The target is 4-hydroxy-2-oxo-heptane-1,7-dioate aldolase from Alphaproteobacteria.

Target sequence: MTRRLSHALAEARTAGRPLLNGWMMTPEPAVLEALAAHDWDCLTLDLQHGQIDPTQARTLARTAAGLDLPLLARPAWNDMAQISRLLDDGFEGIICPMVNSAADARQLARAVHYAPSGERSYGPVRARAAYGADYWKESSDNLLVLAMIETREALEALPDILAVDGISGVYVGPADLSLTMIGQPTGEPTNPEVVAAVDRIRETAQAAGGFAAVHNLTPDHASKMAAKGWDMVTGPSDIALLSGASAAAVKQIRG

Starting nanobody, numbered sequentially along the chain: QVQLVESGGGLVQPGGSLRLSCVDSRSIISSLINNWYRQAPGKERELVAALARDGIANYADSVKGRFTISRDNAKNTVYLQMRDLKPEDTAVYYCNLVSNPFRPQEPWGQGTQVTVSS

In silico complex, binder last:
């Protein structure tokens, strides 16, 4: 049996820490293997802004299964066809961009869950192979379904989004949130209004019994956010790690 | 609604043992994730043991090796066997049964007091 996202969550919670989520922008199995050599609890594949298409995502899902590393995906959009296909391929979490209303959240929930809870079409060929014949009976209880809160509209609709059945919680996208609130796309904001909004999103989600996750660009910021009681924090992307290490290497070699 | 009853707490000397029980007359515990939390006075409630549907158990570092979570499907009962108890284990212990770990509901019982003192 492949290690599940729910197992990773239980390990993290009994250890008193958030899930540590890695972020992949590239489609390369070798990069996934390099990340899996370290203690990331799970990884998210970015099909929205990353260089990963759905076929490549399936290949990465097979690679991750061999390494007992649970996967989430950020789809290109709130698109039922892409979301249901990712779930059929064995992804156990969806981080859906630009969920700005309860209606958007209901659309997401309909895409993720089988009848009667949703409208997902039955055909989980890879997920069934990975998780067993009873996958369809258990899928709704084993999927992390996150609505990205990344606009002023979403912030205003936050309680209504959290009230939608079939949504696990929220994922804060600080860059777009900053853009819509103060006109600047800052991924690690210091503006007091944006910082307060990020804190409010976590507090509101957790008070409603929901899951709260946040995007970070640097290990330092992720560490600070981990200390604030988030359920999941995302670390630097594979590209960011490679770019940083490359810059440091060049600097050291040249003097 | 889940109706949870915890039992088995009490006063015990350091080094002693207790076995806590949790029953839920309205649920089939083998189909749920079974958790034990504890809350000491003035502290946050903390997860000390979790038992997945597939039987995989996880423990907080502070209790690992001393506490064992289990279930008896025939009795529909969840247990927390506590050994080598220490004063810092003093707390109210709560059982929690959830179907979805990512959005657990809050069907708490009243809890059972464990006091470890000489």
């Amino acid at each position: 049996m492949t290690r599940r996202l729910s197992h990773a969550l239980a390990e993290a919670r009994t250890a008193g820490r958030p899930l540590l989520n890695g972020w992949m922008m590239t489609p390369e199995p070798a990069v996934l293997e390099a990340l899996a050599a370290h203690d990331w609890d799970c990884l998210t594949l970015d099909l929205q802004h990353g260089q990963i298409d759905p076929t490549q995502a399936r290949t990465l899902a097979r690679t991750a299964a061999g390494l007992d590393l649970p996967l989430l995906a950020r789809p290109a959009w709130n698109d039922m066809a892409q979301i249901s296909r990712l779930l059929d391929d064995g992804f156990e979490g969806i981080i859906c961009p630009m969920v700005n209303s309860a209606a958007d959240a209901r659309q997401l929930a309909r895409a993720v869950h089988y009848a009667p809870s949703g409208e997902r079409s039955y055909g989980p060929v890879r997920a069934r192979a990975a998780y067993g014949a009873d996958y369809w009976k258990e899928s709704s209880d084993n999927l992390l379904v996150l609505a990205m809160i990344e606009t002023r509209e979403a912030l205003e609709a936050l309680p209504d989004i959290l009230a939608v059945d079939g949504i696990s919680g929220v994922y804060v996208g600080p860059a777009d949130l900053s853009l819509t609130m103060i006109g600047q796309p800052t991924g690690e904001p210091t503006n007091p209004e944006v910082v307060a909004a990020v804190d409010r999103i976590r507090e509101t989600a957790q008070a409603a019994g929901g899951f709260a996750a946040v995007h970070n660009l640097t290990p330092d910021h992720a560490s600070k956010m981990a200390a604030k009681g988030w359920d999941m924090v995302t670390g630097p992307s594979d590209i960011a790690l490679l770019s940083g290490a490359s810059a440091a290497a060049v600097k050291q070699i040249r003097g | 609604q889940v109706q949870l009853v915890e039992s088995g707490g009490g006063l015990v000397q350091p080094g002693g043992s207790l076995r806590l029980s949790c029953v839920d007359s309205r649920s089939i515990i083998s189909s749920l994730i079974n958790n034990w939390y504890r809350q000491a006075p003035g502290k946050e409630r903390e997860l000390v043991a979790a038992l997945a549907r597939d039987g995989i158990a996880n423990y907080a570092d502070s209790v690992k090796g001393r506490f064992t979570i289990s279930r008896d499907n025939a009795k529909n009962t969840v247990y927390l066997q506590m050994r080598d108890l220490k004063p810092e284990d003093t707390a109210v212990y709560y059982c929690n049964l959830v179907s979805n770990p990512f959005r657990p509901q809050e069907p708490w019982g009243q809890g059972t007091q464990v006091t470890v003192s000489s």

Every structure and outcome here reflects a computed view of the interface, not a lab measurement.

## Step 1: P101E and P104N

In this binder, P101E with P104N sharply reduces predicted binding. In the baseline's CDR3 loop, P101 makes a backbone hydrogen bond to target R13, and P104 grazes target G209. After the swaps, the binder has no reliable placement. Prolines restrict the backbone, so losing them may loosen the loop, but neither swap can be blamed alone.

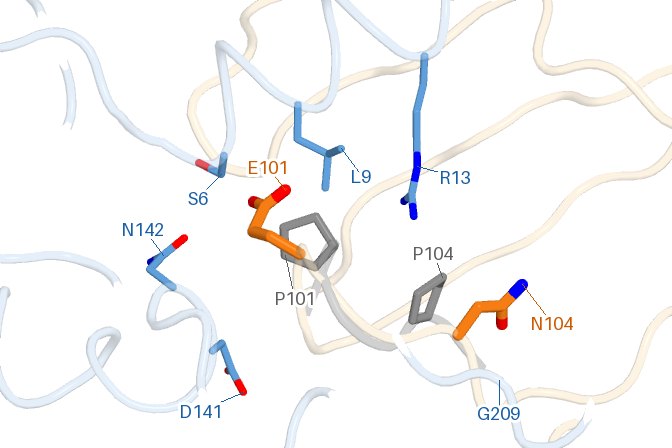
P101E and P104N near target R13, D141 and G209, with old side chains in gray, new ones in orange and target residues in blue. In every panel, a dashed line is a polar contact in that particular model; the description keeps to bonds found in a majority of the models.

## Step 2: P101R and F102P

When introduced into this binder, P101R and F102P are predicted to impair binding severely. Binder F102 sits in a largely hydrophobic patch formed by target L5, S6, L9, N142, L143, L144 and F211. The variant gives no trustworthy complex. Proline probably cannot cover the patch as an aromatic ring does, though the change at 101 may also contribute.

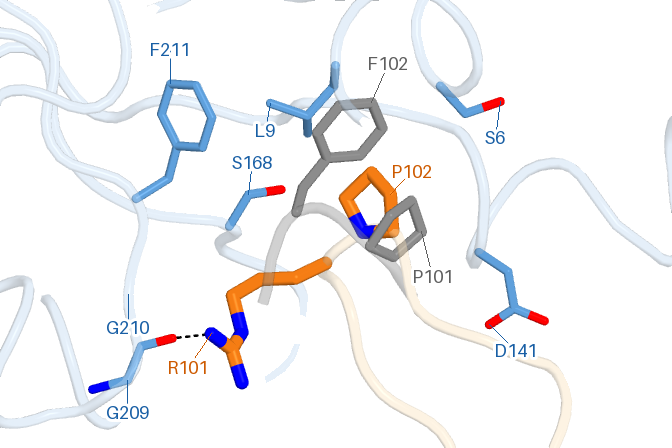
P101R and F102P with target S6, L9, D141 and F211.

## Step 3: N100Y

With N100Y included, the binder is expected to underperform the baseline by a wide margin. CDR3 residue N100 rests against target D141, whereas the tyrosine version finds no convincing pose. The larger ring may not fit where the loop meets the target.

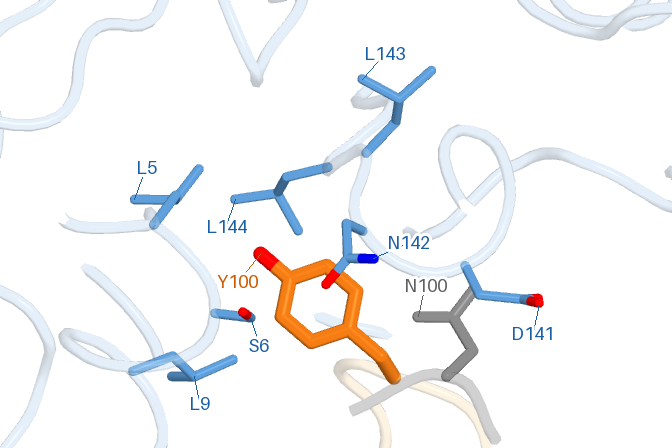
N100Y with target L5, S6, L9 and D141 through L144.

## Step 4: A52F

The predicted effect of A52F on binding is negative. In CDR2, A52 only brushes target H7, while phenylalanine lies against S6, H7 and A10 of the same helix. Binder A60 gains contact with target T14, and framework residue L47 loses target R13. The ring may shift how the binder sits on the helix, at a cost the added contacts do not repay.

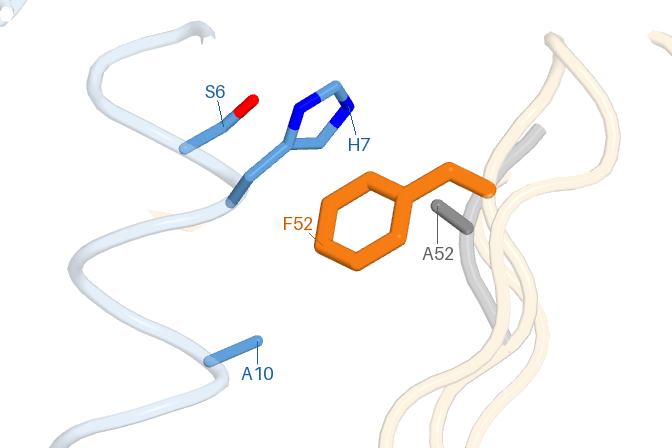
A52F beside target S6, H7 and A10.

## Step 5: I56Q

Summary for I56Q: a predicted setback. This CDR2 position packs against target H7 both before and after, so the contacts alone do not explain the drop. A branched hydrophobic side chain may cover the histidine ring better than flexible, polar glutamine.

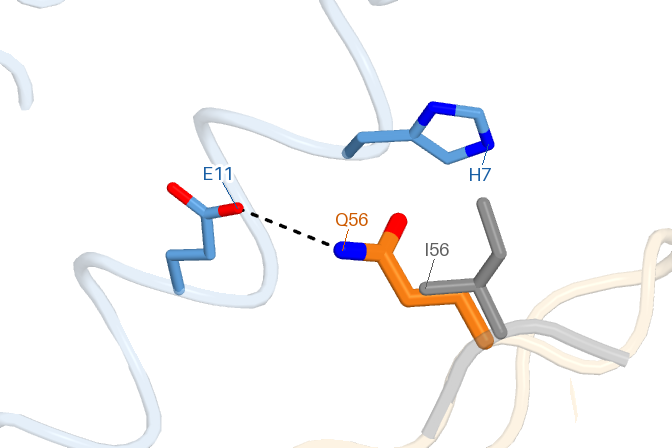
I56Q beside target H7 and E11.

## Step 6: A50E

Once A50E is in the sequence, predicted affinity is much lower. CDR2 residue A50 makes marginal contact with target T14, and with glutamate there the binding mode becomes uncertain. A plausible cause is a longer, charged side chain entering a tight space without a partner for its charge.

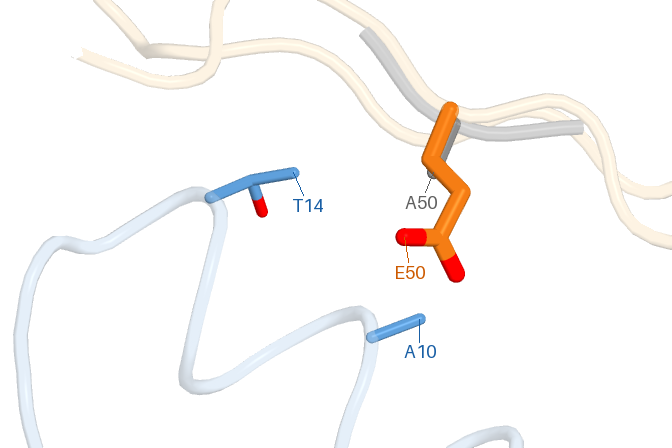
A50E with target A10 and T14.

## Step 7: S99Y

In this binder, S99Y greatly reduces modelled binding. S99 in CDR3 just reaches target D141, and the tyrosine variant cannot be placed with confidence. Its bulk may disturb the neighbouring loop residues that engage the target.

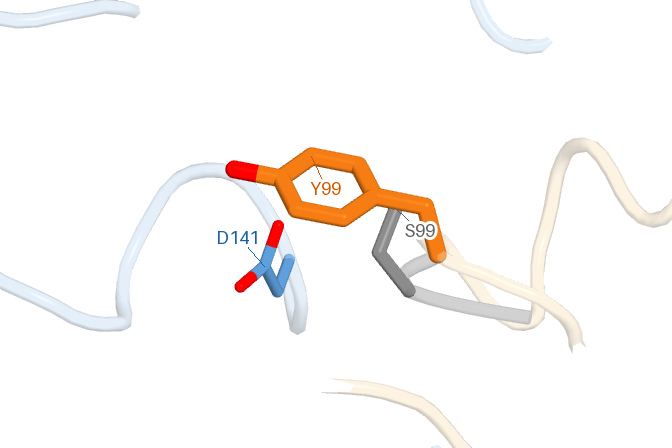
S99Y near target D141.

## Step 8: D54N and N100R

Introduced together, D54N and N100R strongly impair predicted binding to the target. In the baseline, CDR2 residue D54 hydrogen bonds to target H7, and binder N100 leans on target D141. No dependable pose remains, although arginine could in principle pair with that aspartate. Taken with N100Y, this suggests limited room at 100, but the lost charge at 54 could matter too.

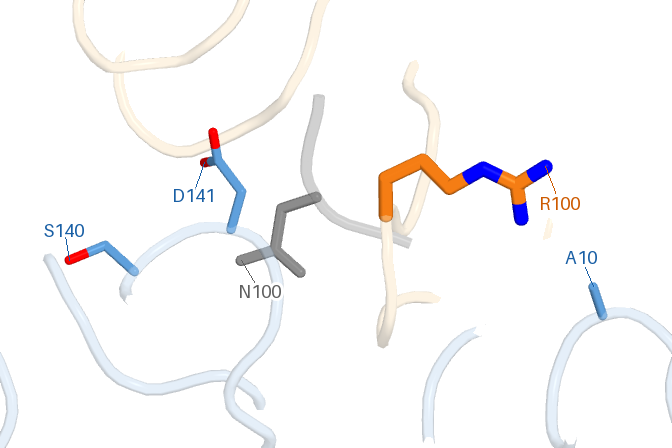
N100R with target A10, S140 and D141.

## Step 9: P101F

As long as P101F is included, the binder is expected to fall far behind the baseline. The arrangement in which binder P101 makes a backbone hydrogen bond to target R13 gives way to an ill-defined complex. Here the proline is replaced alone, which supports the idea that its rigidity or compact shape helps position CDR3.

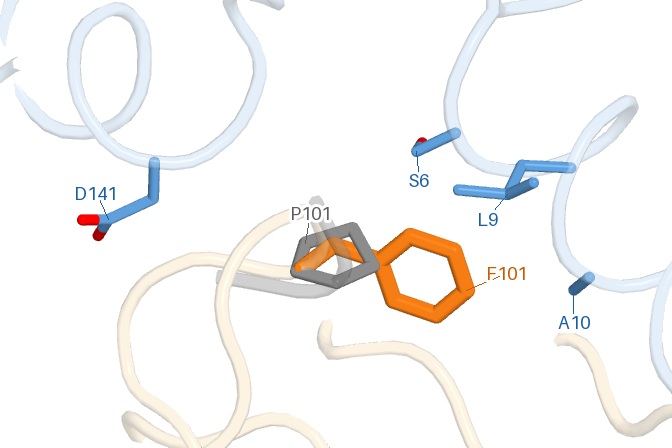
P101F with target S6, L9, A10 and D141.

## Step 10: S99V

The computed effect of S99V on binding is neutral. Valine packs against target D141, which serine only skims, but the closer contact brings no clear benefit. Position 99 seems to have room for a small branched side chain, though not for tyrosine. The baseline keeps S99.

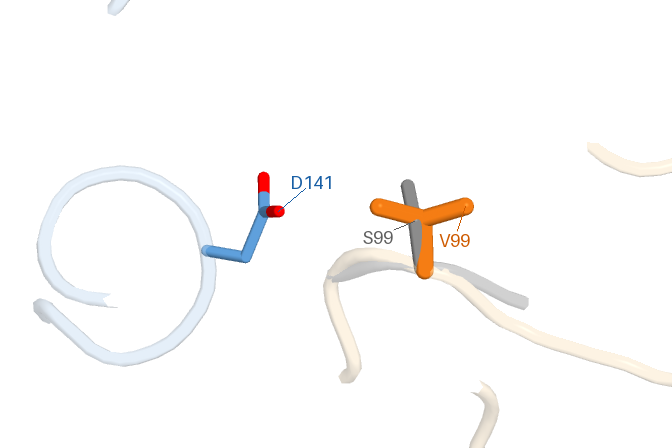
S99V beside target D141.

## Step 11: N58S

Summary for N58S: a predicted improvement. In CDR2, N58 contacts target A10, E11 and T14, while serine here contacts only A10. The shorter side chain may relieve crowding against the helix, or avoid burying an amide that has no hydrogen bond to the target. N58S joins the baseline.

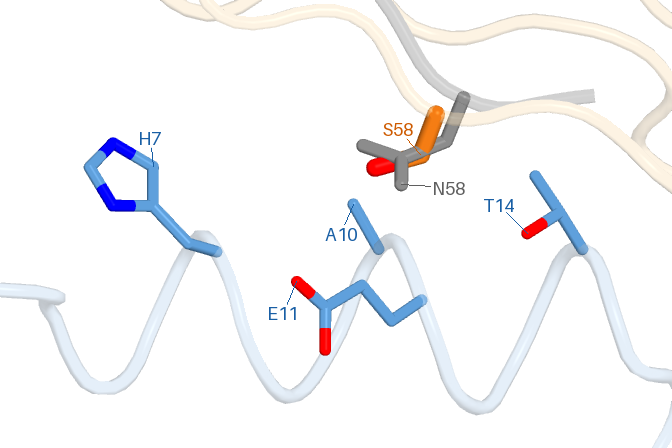
N58S with target H7, A10, E11 and T14.

## Step 12: R103H

Once R103H is in the sequence, modelled affinity is lower. CDR3 residue R103 hydrogen bonds to the backbone of target L162, I167 and A208, and lies against target S168 and G210. Histidine retains only the S168 contact. It probably lacks the reach and the spread of donors that let arginine engage these backbone carbonyls together.

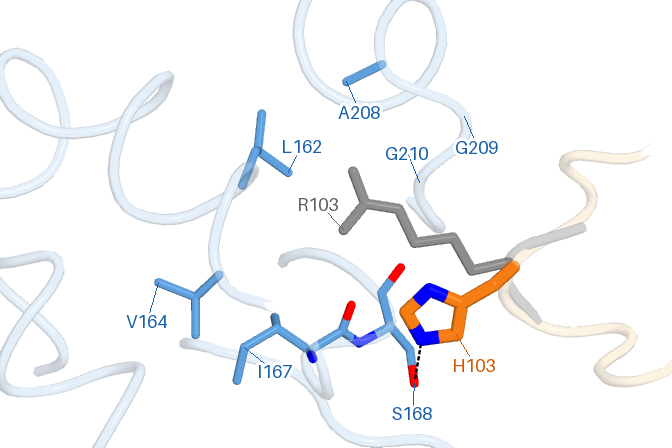
R103H with target L162, I167, S168, A208 and G210.

## Step 13: Y59W and S99G

In this binder, Y59W with S99G cuts predicted binding steeply. Both original residues make only light contact, Y59 in CDR2 with target T14 and S99 in CDR3 with target D141. The variant has no well-defined pose. Tryptophan may crowd its surroundings, or glycine may make CDR3 too flexible, and this step cannot separate the two.

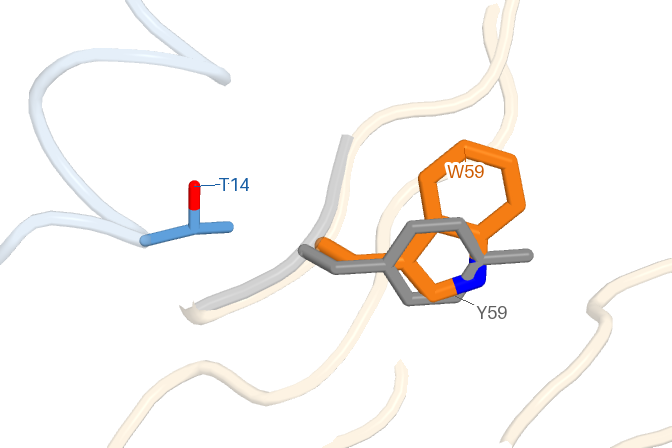
Y59W near target T14.

## Step 14: D54E and F102W

When introduced into this binder, D54E and F102W improve predicted binding, and both enter the baseline. Binder E54 keeps the hydrogen bond to target H7, now packs against it too, and forms a salt bridge with target R4. It also comes close to the like charge of target E138.

Binder W102 still covers target L5, S6, L9, L144 and F211. It no longer packs against target L143, but hydrogen bonds to the backbone of target N142, as an indole NH can and a phenyl ring cannot. Elsewhere, binder R53 loses its salt bridge to target D141, and binder R103 loses contact with target S168. Either swap could plausibly account for the gain.

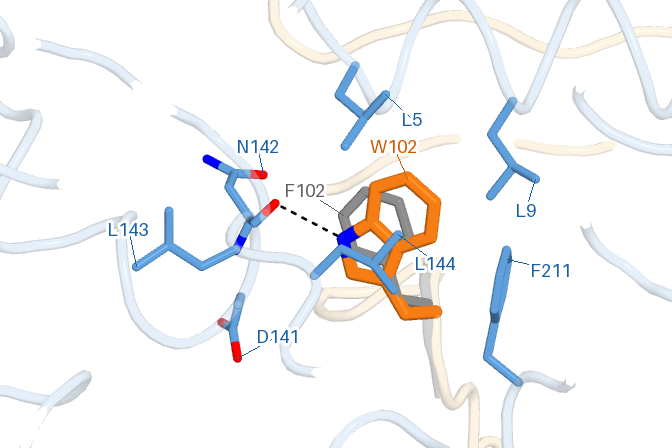
F102W with target L5, L9, N142, L144 and F211.

## Step 15: A52L and S99T

With A52L and S99T included, the binder is predicted to trail the baseline badly. Binder L52 presses against target S6 and H7, where alanine hardly reaches H7, and T99 grazes target D141 just as serine does. Binder L32 gains contact with target N142, and binder R103 regains target S168. These added contacts do not explain the large drop. Bulk at 52 is a reasonable suspect given A52F, but S99T is not tested alone.

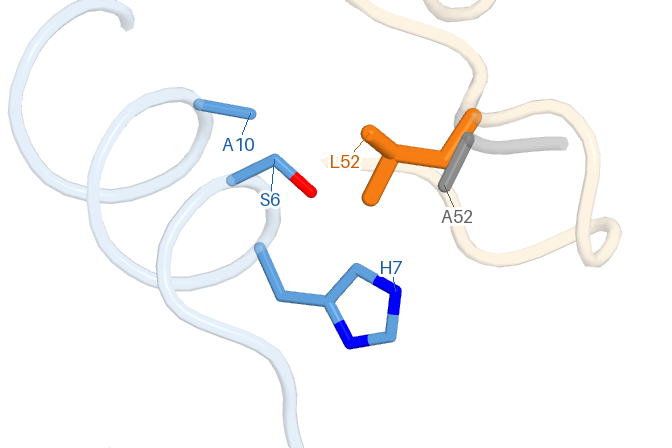
A52L beside target S6, H7 and A10.

## Step 16: E54D and Q105D

The predicted effect of E54D with Q105D is neutral, and the baseline stays as it is. Binder D54 keeps the hydrogen bond to target H7 but gives up the packing there and the salt bridge to target R4. In exchange, it avoids target E138, and binder R53 pairs with target D141 again. CDR3 position 105 has no consistent target contact as either residue. The tie suggests that F102W supplies much of the gain in step 14, although Q105D keeps this from being a clean test.

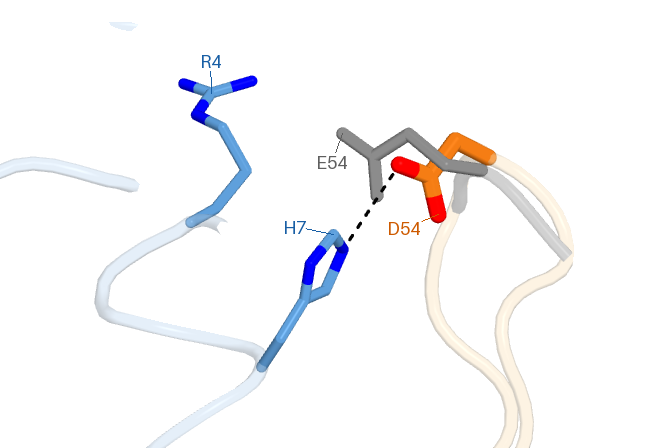
E54D with target R4 and H7.

## The resulting design

The best design is the one from step 14, carrying D54E, N58S and F102W. It is predicted to bind far better than the starting nanobody, with a confidently modelled interface.

Final sequence: QVQLVESGGGLVQPGGSLRLSCVDSRSIISSLINNWYRQAPGKERELVAALAREGIASYADSVKGRFTISRDNAKNTVYLQMRDLKPEDTAVYYCNLVSNPWRPQEPWGQGTQVTVSS

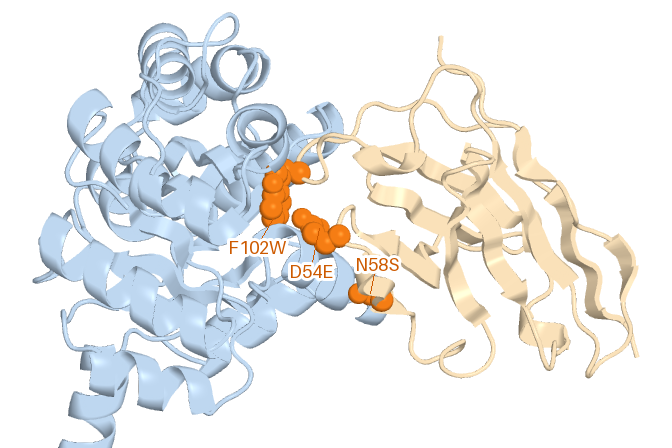
The whole final complex, with the target in pale blue, the binder in pale orange and the side chains changed by D54E, N58S and F102W as orange spheres.

## What this target wants

In CDR3, the predictions favor a large aromatic at 102 on the target patch around L5, L9, L144 and F211, where tryptophan can also bond to the N142 backbone. They favor arginine over histidine at 103, reaching the backbone of target L162, I167 and A208. Proline at 101 and asparagine at 100, the latter against target D141, fare better than every variant that replaces them.

Along the target's N-terminal helix, they favor an acidic residue at binder position 54 that bonds to target H7, hydrophobic isoleucine at 56 against the same histidine, and a small serine at 58 by target A10 and E11. Binder L47 completes this face against target R13 and T14, and binder Y59 makes a backbone hydrogen bond to T14 in the final model.

The predictions disfavor glutamate at binder position 50, bulky side chains at 52, 99 and 100, and loss of P101. Extra contact alone is a poor guide on this surface: A52F touches more of the target and fares worse, while N58S touches less and fares better.